# Side-chain replacements in a minibinder for a CopG-family protein

The target was a ribbon-helix-helix protein of the CopG family from Alphaproteobacteria, or possibly one domain of it.

Target sequence: MKRTMTLNLTDAEMSVLEALCEQKGLSKTALVRQALRLYKSVDERLARGDKVFVENADKSEKAELMVL

Starting binder: GKKVRQILALINPEKYNVKIEDFRKETAKSKADIAELNKADGTLKIPLKKGKTLEINLKKYLTPAERKAATNFKAGIIDIDGIKQPGITFAIID

The predicted pose of the binder on its target:
């Protein structure tokens, strides 16, 4: 069973959402579902004490990600 | 040798009852615009616009040794990988 919610986004937030949907060929619903899966995965790793890193393509820069 | 660990910390402003618009630009270089960590109690004080201050307790994120070694704090609206968002960057040098 699917449920509906209403989101009130700022103009800037809506622009980001629309641009990502256009770039990826996704509906807004599909993008939000993927974002939830990604966020859940990261959140579970951080909650058990794992660390999450972002590394650039040539591996010259690496940073630890925290979510406050 | 010394190891340098860069930290990118994202802030959810709603968690702390602040707005994105309350954050200063990350490019401000004056001493008054720098976030300051109290190493003993773990409180990070982030200056916001209009004389406001955001306090985030870092005890559950950083060990005492890491709090002692943490430096080069930048806070506010920052550029993380080309995206401007509320957050903190700093380094741990140990």
């Amino acid at each position: 069973m699917k449920r509906t919610m209403t989101l009130n986004l700022t103009d800037a937030e809506m622009s980001v959402l629309e641009a990502l949907c256009e770039q990826k060929g996704l509906s807004k619903t599909a993008l939000v579902r993927q974002a939830l899966r990604l966020y859940k995965s990261v959140d579970e790793r951080l909650a058990r004490g794992d660390k999450v890193f972002v590394e650039n393509a040539d591996k010259s820069e690496k940073a630890e990600l925290m979510v406050l | 040798g010394k190891k340098v660990r860069q930290i990118l910390a994202l802030i959810n402003p709603e968690k702390y009852n602040v707005k994105i618009e309350d954050f200063r630009k990350e490019t401000a270089k004056s001493k008054a615009d720098i976030a300051e960590l109290n190493k003993a109690d773990g409180t990070l004080k982030i200056p916001l616009k209009k004389g406001k201050t955001l306090e985030i307790n870092l005890k559950k994120y950083l060990t005492p040794a890491e709090r002692k070694a943490a430096t080069n704090f930048k806070a506010g609206i920052i550029d993380i990988d080309g995206i401007k968002q509320p957050g903190i960057t700093f380094a741990i040098i140990d």

Every structure and every change in binding described here was predicted by computation, and none was observed in an experiment.

## The binder's first strand and nearby loops

Round 1 combined Leu10→Phe, in the binder's first strand, with the loop replacements Tyr61→Met and Leu62→Trp, and predicted binding was reduced. Phe10 kept the backbone hydrogen bonds to target Met66 and Leu68 but lost leucine's packing against target Leu65. Met61 preserved tyrosine's contacts with Met66 and Leu68, while Trp62 settled against Met66, which leucine had only grazed. The lost packing may have mattered, but no replacement could be singled out.

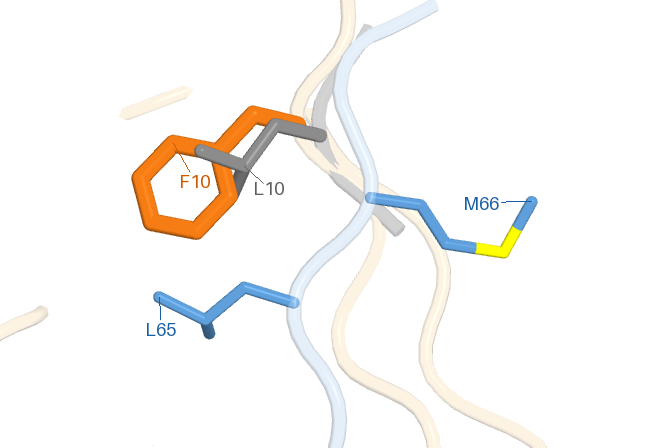
Leu10→Phe beside target Leu65 and Met66, with the old side chain in gray, the new one in orange and target residues in blue. Here and below, any dashes link polar atoms that lie close in one sampled model; only those that persist from model to model count as bonds in the text.

In round 2, the strand replacements Leu10→Val and Ile11→Val left predicted binding about the same. Val10 kept its backbone bonds and traded target Leu65 for Val67, while Val11 made fuller contact with target Leu68. One hydrophobic contact may have substituted for another. The starting design remained the baseline.

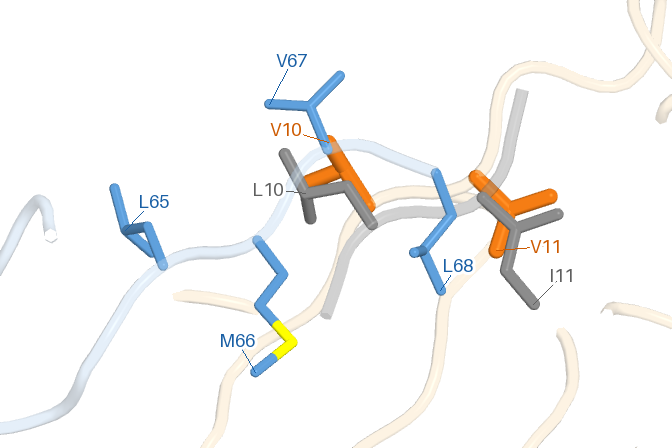
Leu10→Val and Ile11→Val, shown with target Leu65, Met66, Val67 and Leu68.

Round 3 tried Ile7→Trp alone, in the same strand, and the calculation disfavored it. Both side chains lay against target Glu64 and Met66, and binder Leu62 even gained packing with Met66. The contacts did not explain the loss, although tryptophan's double ring may have been too bulky for the site.

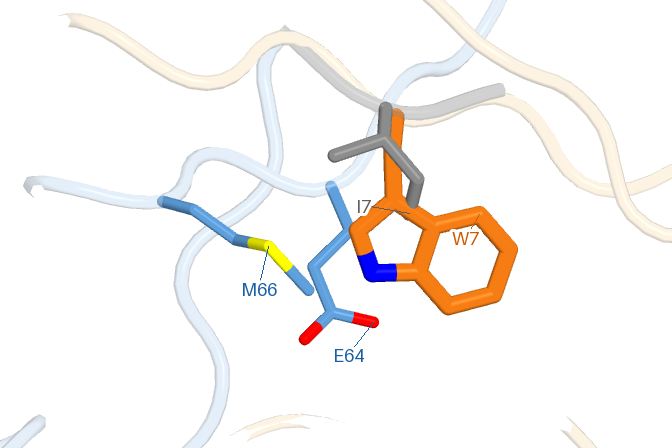
Ile7→Trp next to target Glu64 and Met66.

With Gln6→Asn in the strand and Leu58→Tyr and Leu62→Glu in a loop, round 4 made the modelled interaction far weaker. In the baseline, Gln6 rested on target Ala63 and bonded to Glu64 backbone to backbone, while Leu58 packed against target Leu68. The variant could not be placed reliably, so the cause stayed unknown. It was discarded.

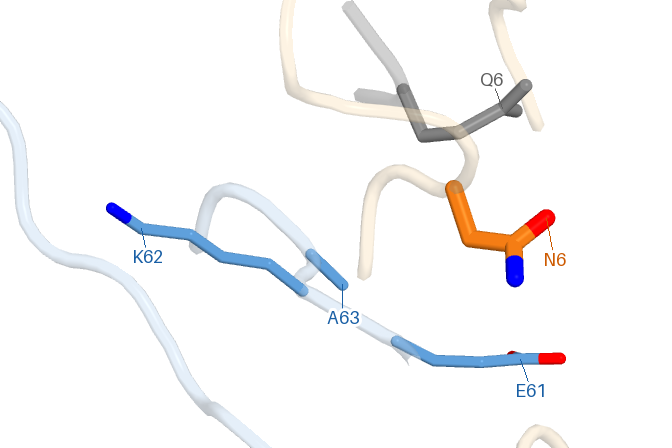
Gln6→Asn with target Glu61, Lys62 and Ala63.

Round 5 made the strand replacements Val4→Leu, Gln6→Val and Ala9→Leu, and the calculation disfavored the set. Position 4 had no lasting target contact either way, and Val6 kept glutamine's contacts. Leu9 reached target Met66 as well as Leu68, but binder Leu58 lost its hold on Leu68. The larger residue at position 9 might have crowded its neighbors, though this round could not establish that.

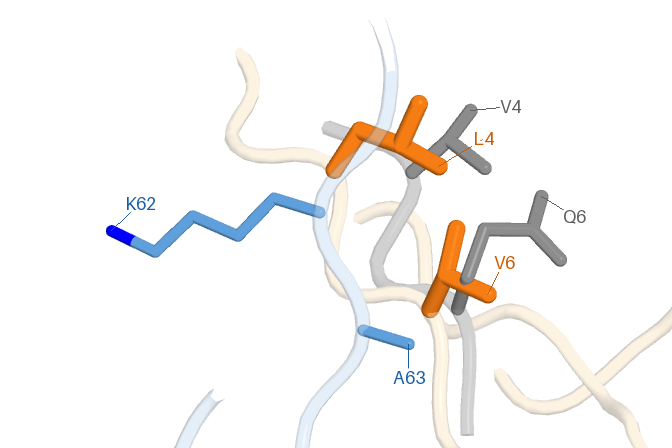
Gln6→Val and Val4→Leu, drawn with target Lys62 and Ala63.

In round 6, Leu8→Ala in the middle of the strand reduced predicted binding by itself. The backbone hydrogen bonds to target Glu64 and Met66 survived, but the packing against target Ala63 disappeared. A lone methyl group probably covered too little surface here.

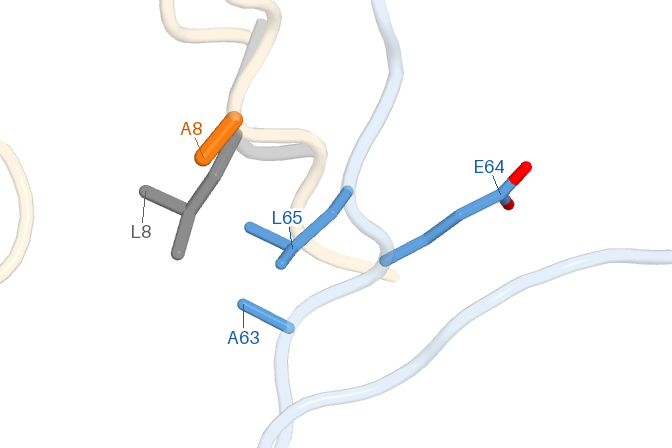
Leu8→Ala alongside target Ala63, Glu64 and Leu65.

Round 7 paired Ala9→Phe in the strand with Tyr16→Phe in the following loop, and predicted binding fell sharply. Both original residues touched target Leu68, and Tyr16 also hydrogen-bonded to its backbone. The variant had no trustworthy binding arrangement. Putting a ring in alanine's place and removing tyrosine's hydroxyl were both plausible causes.

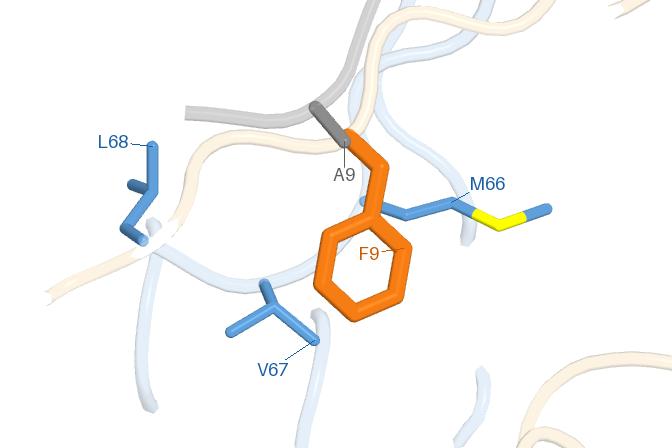
Ala9→Phe near target Met66, Val67 and Leu68.

The modelled interaction got weaker in round 8, which combined Leu10→Arg, Tyr16→Phe and Leu62→Ile. Arg10 kept the strand's backbone bonds but gave up target Leu65. Phe16 lost the hydrogen bond to target Leu68 and most of its packing there, while Ile62, like leucine, only brushed Met66. New contacts of binder Arg5 with target Phe53 and binder Ile11 with Leu68 apparently did not compensate.

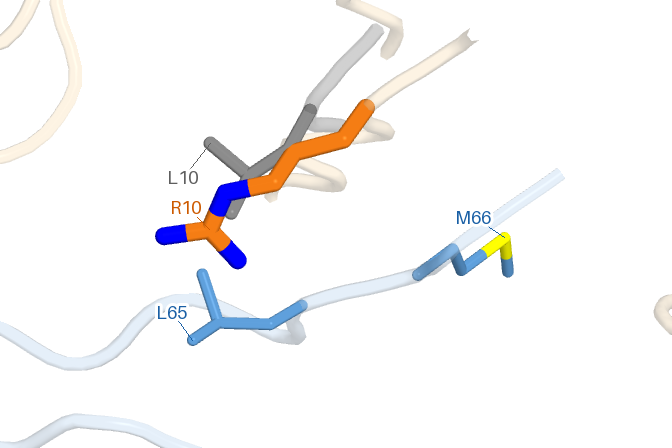
Leu10→Arg beside target Leu65 and Met66.

Round 9 isolated Ala9→Leu, and predicted binding was reduced. Leucine again added target Met66 to alanine's contact with Leu68, and binder Leu10 picked up target Val67. The extra contacts did not account for a loss. Together with rounds 5 and 7, however, the result suggested that position 9 had little room for a large side chain.

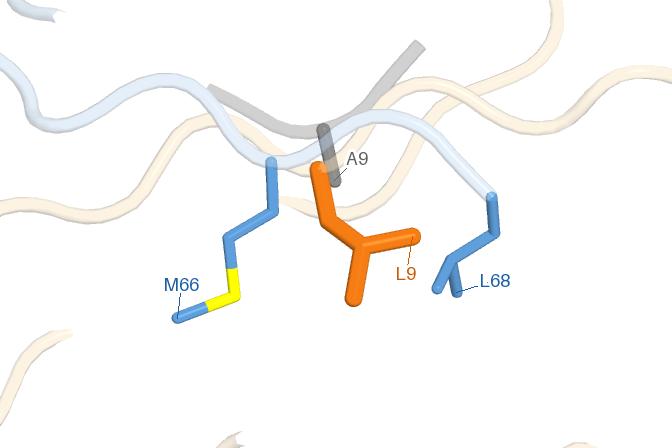
Ala9→Leu with target Met66 and Leu68.

## The loop around position 61 and the middle of the strand

Round 10 tested Tyr61→His, which made no appreciable difference to the calculation. The smaller, more polar ring packed against target Met66 and Leu68, as tyrosine had, so this loop position did not seem to need tyrosine specifically. The baseline stayed as it was.

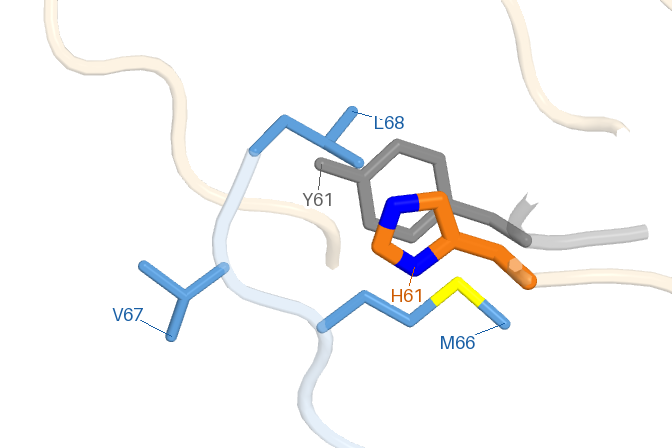
Tyr61→His by target Met66, Val67 and Leu68.

Leu8→Gln and Leu58→Met came together in round 11, and predicted binding was essentially unchanged. Gln8 retained both the backbone bonds and the packing against target Ala63, and Met58 still met target Leu68. Compared with the alanine of round 6, this suggested that reach mattered more than strict hydrophobicity at position 8. Neither replacement was kept.

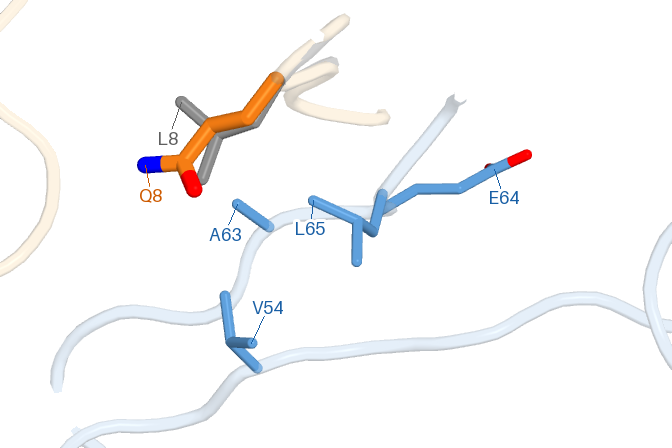
Leu8→Gln among target Val54, Ala63, Glu64 and Leu65.

Round 12 brought Arg5→Met and Leu8→Ile in the strand and Asp81→Pro in a loop, and the modelled interaction held roughly steady. Arg5 had formed a salt bridge with target Glu64 while sitting near the like charge of target Lys51. Methionine gave up both and leaned on target Phe53 and Ala63. Ile8 added target Leu65 to leucine's contacts, and Pro81 skimmed target Val16, where aspartate had made no stable contact. Gains and losses may have cancelled, and the baseline stood.

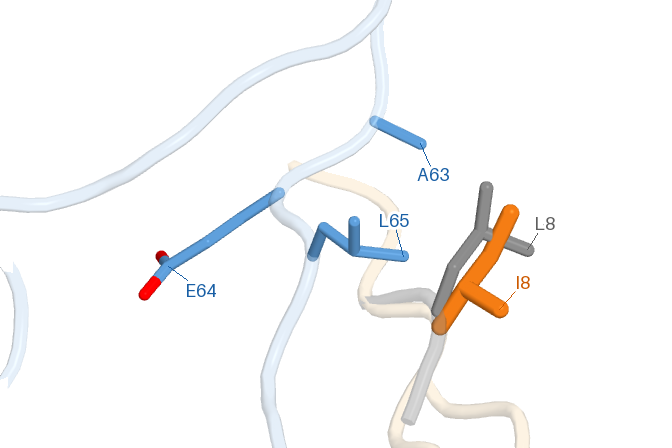
Leu8→Ile with target Ala63, Glu64 and Leu65.

In round 13, Gln6→Phe and Tyr61→Trp were favored by the calculation. Phe6 kept the packing against target Ala63 and the backbone bond to Glu64. Trp61 spread across target Val67 in addition to Met66 and Leu68. Broader hydrophobic coverage was a reasonable explanation, but the credit could not be divided. Both replacements entered the baseline.

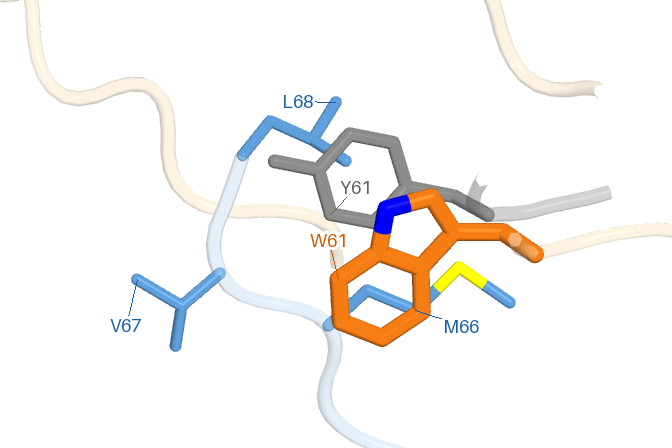
Tyr61→Trp against target Met66, Val67 and Leu68.

Round 14 added Ile7→Phe, and the modelled interaction got stronger. Phenylalanine lay against target Glu64 and Met66, as isoleucine had, and binder Ala9 now touched Met66 too. A flat ring can pack well against methionine and the carbon stem of glutamate. Since tryptophan had been disfavored on the earlier baseline, a single ring may have been the better fit. Phe7 was carried forward.

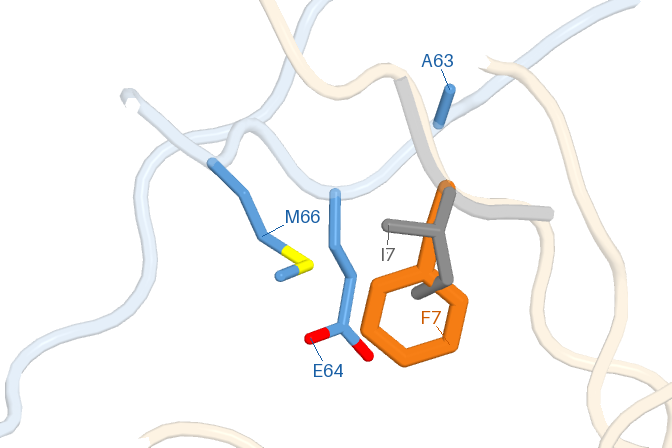
Ile7→Phe beside target Ala63, Glu64 and Met66.

## The strand pairing and the helical patch

Round 15 combined Phe6→Gly with Ile83→Thr, in the binder's sixth strand, and predicted binding was reduced. Gly6 kept the backbone bond to target Glu64 but had no side chain to rest on Ala63. Ile83 had packed against Glu13 and Val16 on a target helix, and the smaller, polar threonine held neither. Either loss could have contributed, as could glycine's low preference for strands.

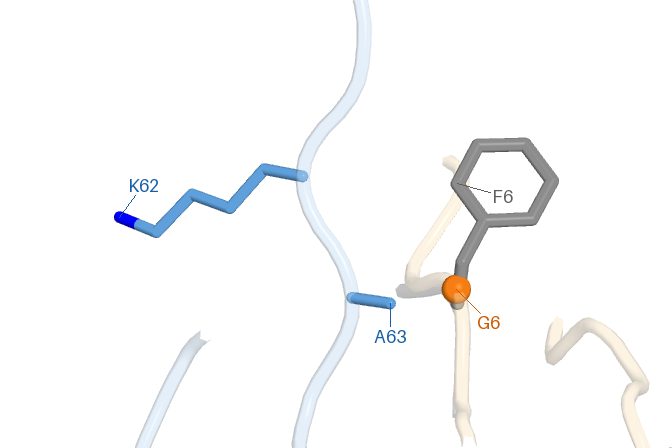
Phe6→Gly near target Lys62 and Ala63.

Round 16 introduced Phe6→Arg, Trp61→Arg and, in the fifth strand, Ala75→Val, and predicted binding was improved. Arg6 kept the backbone bond to target Glu64 but left Ala63, so that packing was apparently dispensable. Arg61 exchanged tryptophan's packing on target Met66 and Leu68 for a hydrogen bond to the backbone of Val67. Position 75 had no regular contact with the target before or after. The new bond may have helped, as may added positive charge near the target's glutamates, but no replacement was tested alone. All three joined the baseline.

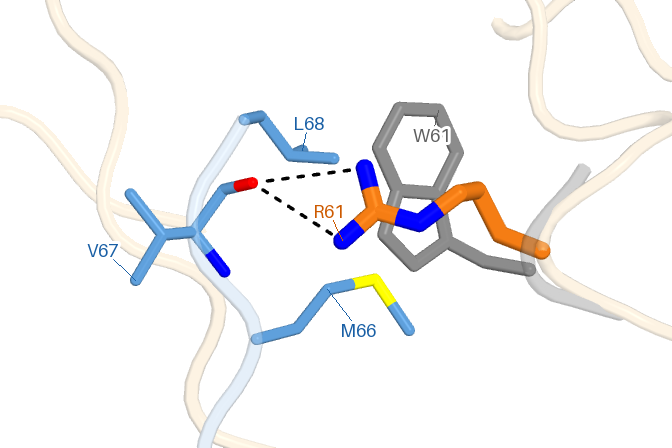
Trp61→Arg with target Met66, Val67 and Leu68.

Ile83→Glu, the only replacement in round 17, was disfavored by the calculation. It removed the packing against target Glu13 and Val16 and placed a negative charge close to Glu13. Repulsion probably contributed, but neutral threonine had also lost that packing, which pointed to a need for hydrophobic bulk.

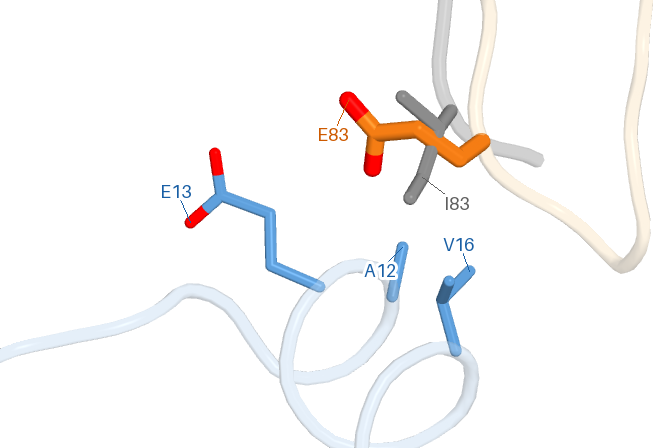
Ile83→Glu facing target Ala12, Glu13 and Val16.

Round 18 combined Phe7→Tyr, Ala9→Phe and Tyr16→Leu, and the modelled interaction became much weaker. In the baseline, Phe7 covered target Glu64 and Met66, Ala9 touched Met66 and Leu68, and Tyr16 packed against Leu68. No dependable complex emerged for the variant. As in round 7, a ring at position 9 came with the loss of Tyr16, so their effects could not be separated. The baseline was retained.

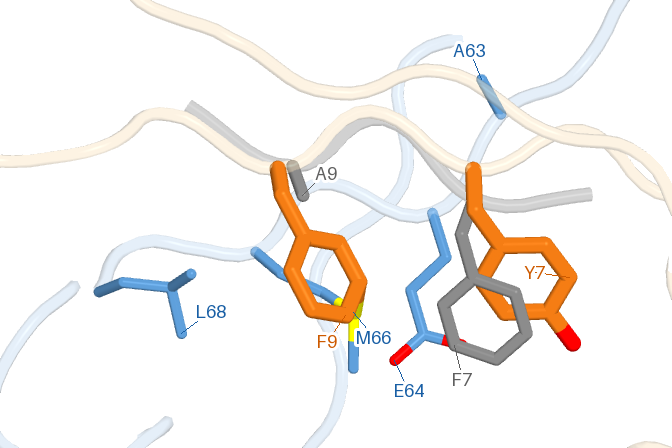
Phe7→Tyr and Ala9→Phe, shown with target Ala63, Glu64, Met66 and Leu68.

## The interface as a whole

The best design came from round 16. It differed from the start by Gln6→Arg, Ile7→Phe, Tyr61→Arg and Ala75→Val. Its predicted binding was far better than that of the starting binder, and its interface was modelled with confidence.

Final binder: GKKVRRFLALINPEKYNVKIEDFRKETAKSKADIAELNKADGTLKIPLKKGKTLEINLKKRLTPAERKAATNFKVGIIDIDGIKQPGITFAIID

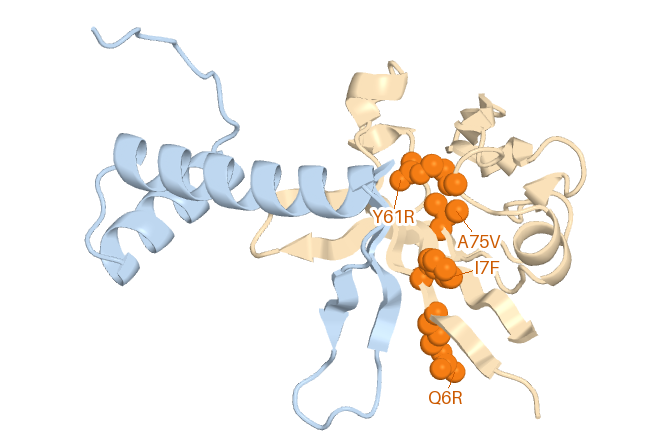
The whole final complex, with the target in pale blue, the binder in pale orange and the side chains that differ from the start as orange spheres.

The predictions favored a binder that paired with the target's C-terminal strand. Binder positions 6, 8, 10 and 12 made backbone hydrogen bonds along target Glu64, Met66 and Leu68. Around that pairing, binder Phe7, Ala9 and Phe90 covered Met66, while Ala9, Tyr16, Ile56 and Leu58 gathered around Leu68. Leu10 met Leu65, and Ile83 supplied a separate patch on the target helix.

The side chains favored by the calculation were phenylalanine at position 7, a small residue at 9, something larger than alanine at 8, and hydrophobic residues such as leucine or valine at 10 and isoleucine at 83. Tyr16 appeared worth keeping, though it was never changed alone. Arginines at 6 and 61 were favored as part of a set, with Arg61 bonding to the backbone of target Val67. Arg5 formed a salt bridge with target Glu64, but seemed replaceable.

The predictions argued against tryptophan at 7, alanine at 8, bulk at 9, and a negative charge at 83 facing target Glu13. Extra contacts alone did not ensure stronger predicted binding, and the fit of each side chain appeared to matter more.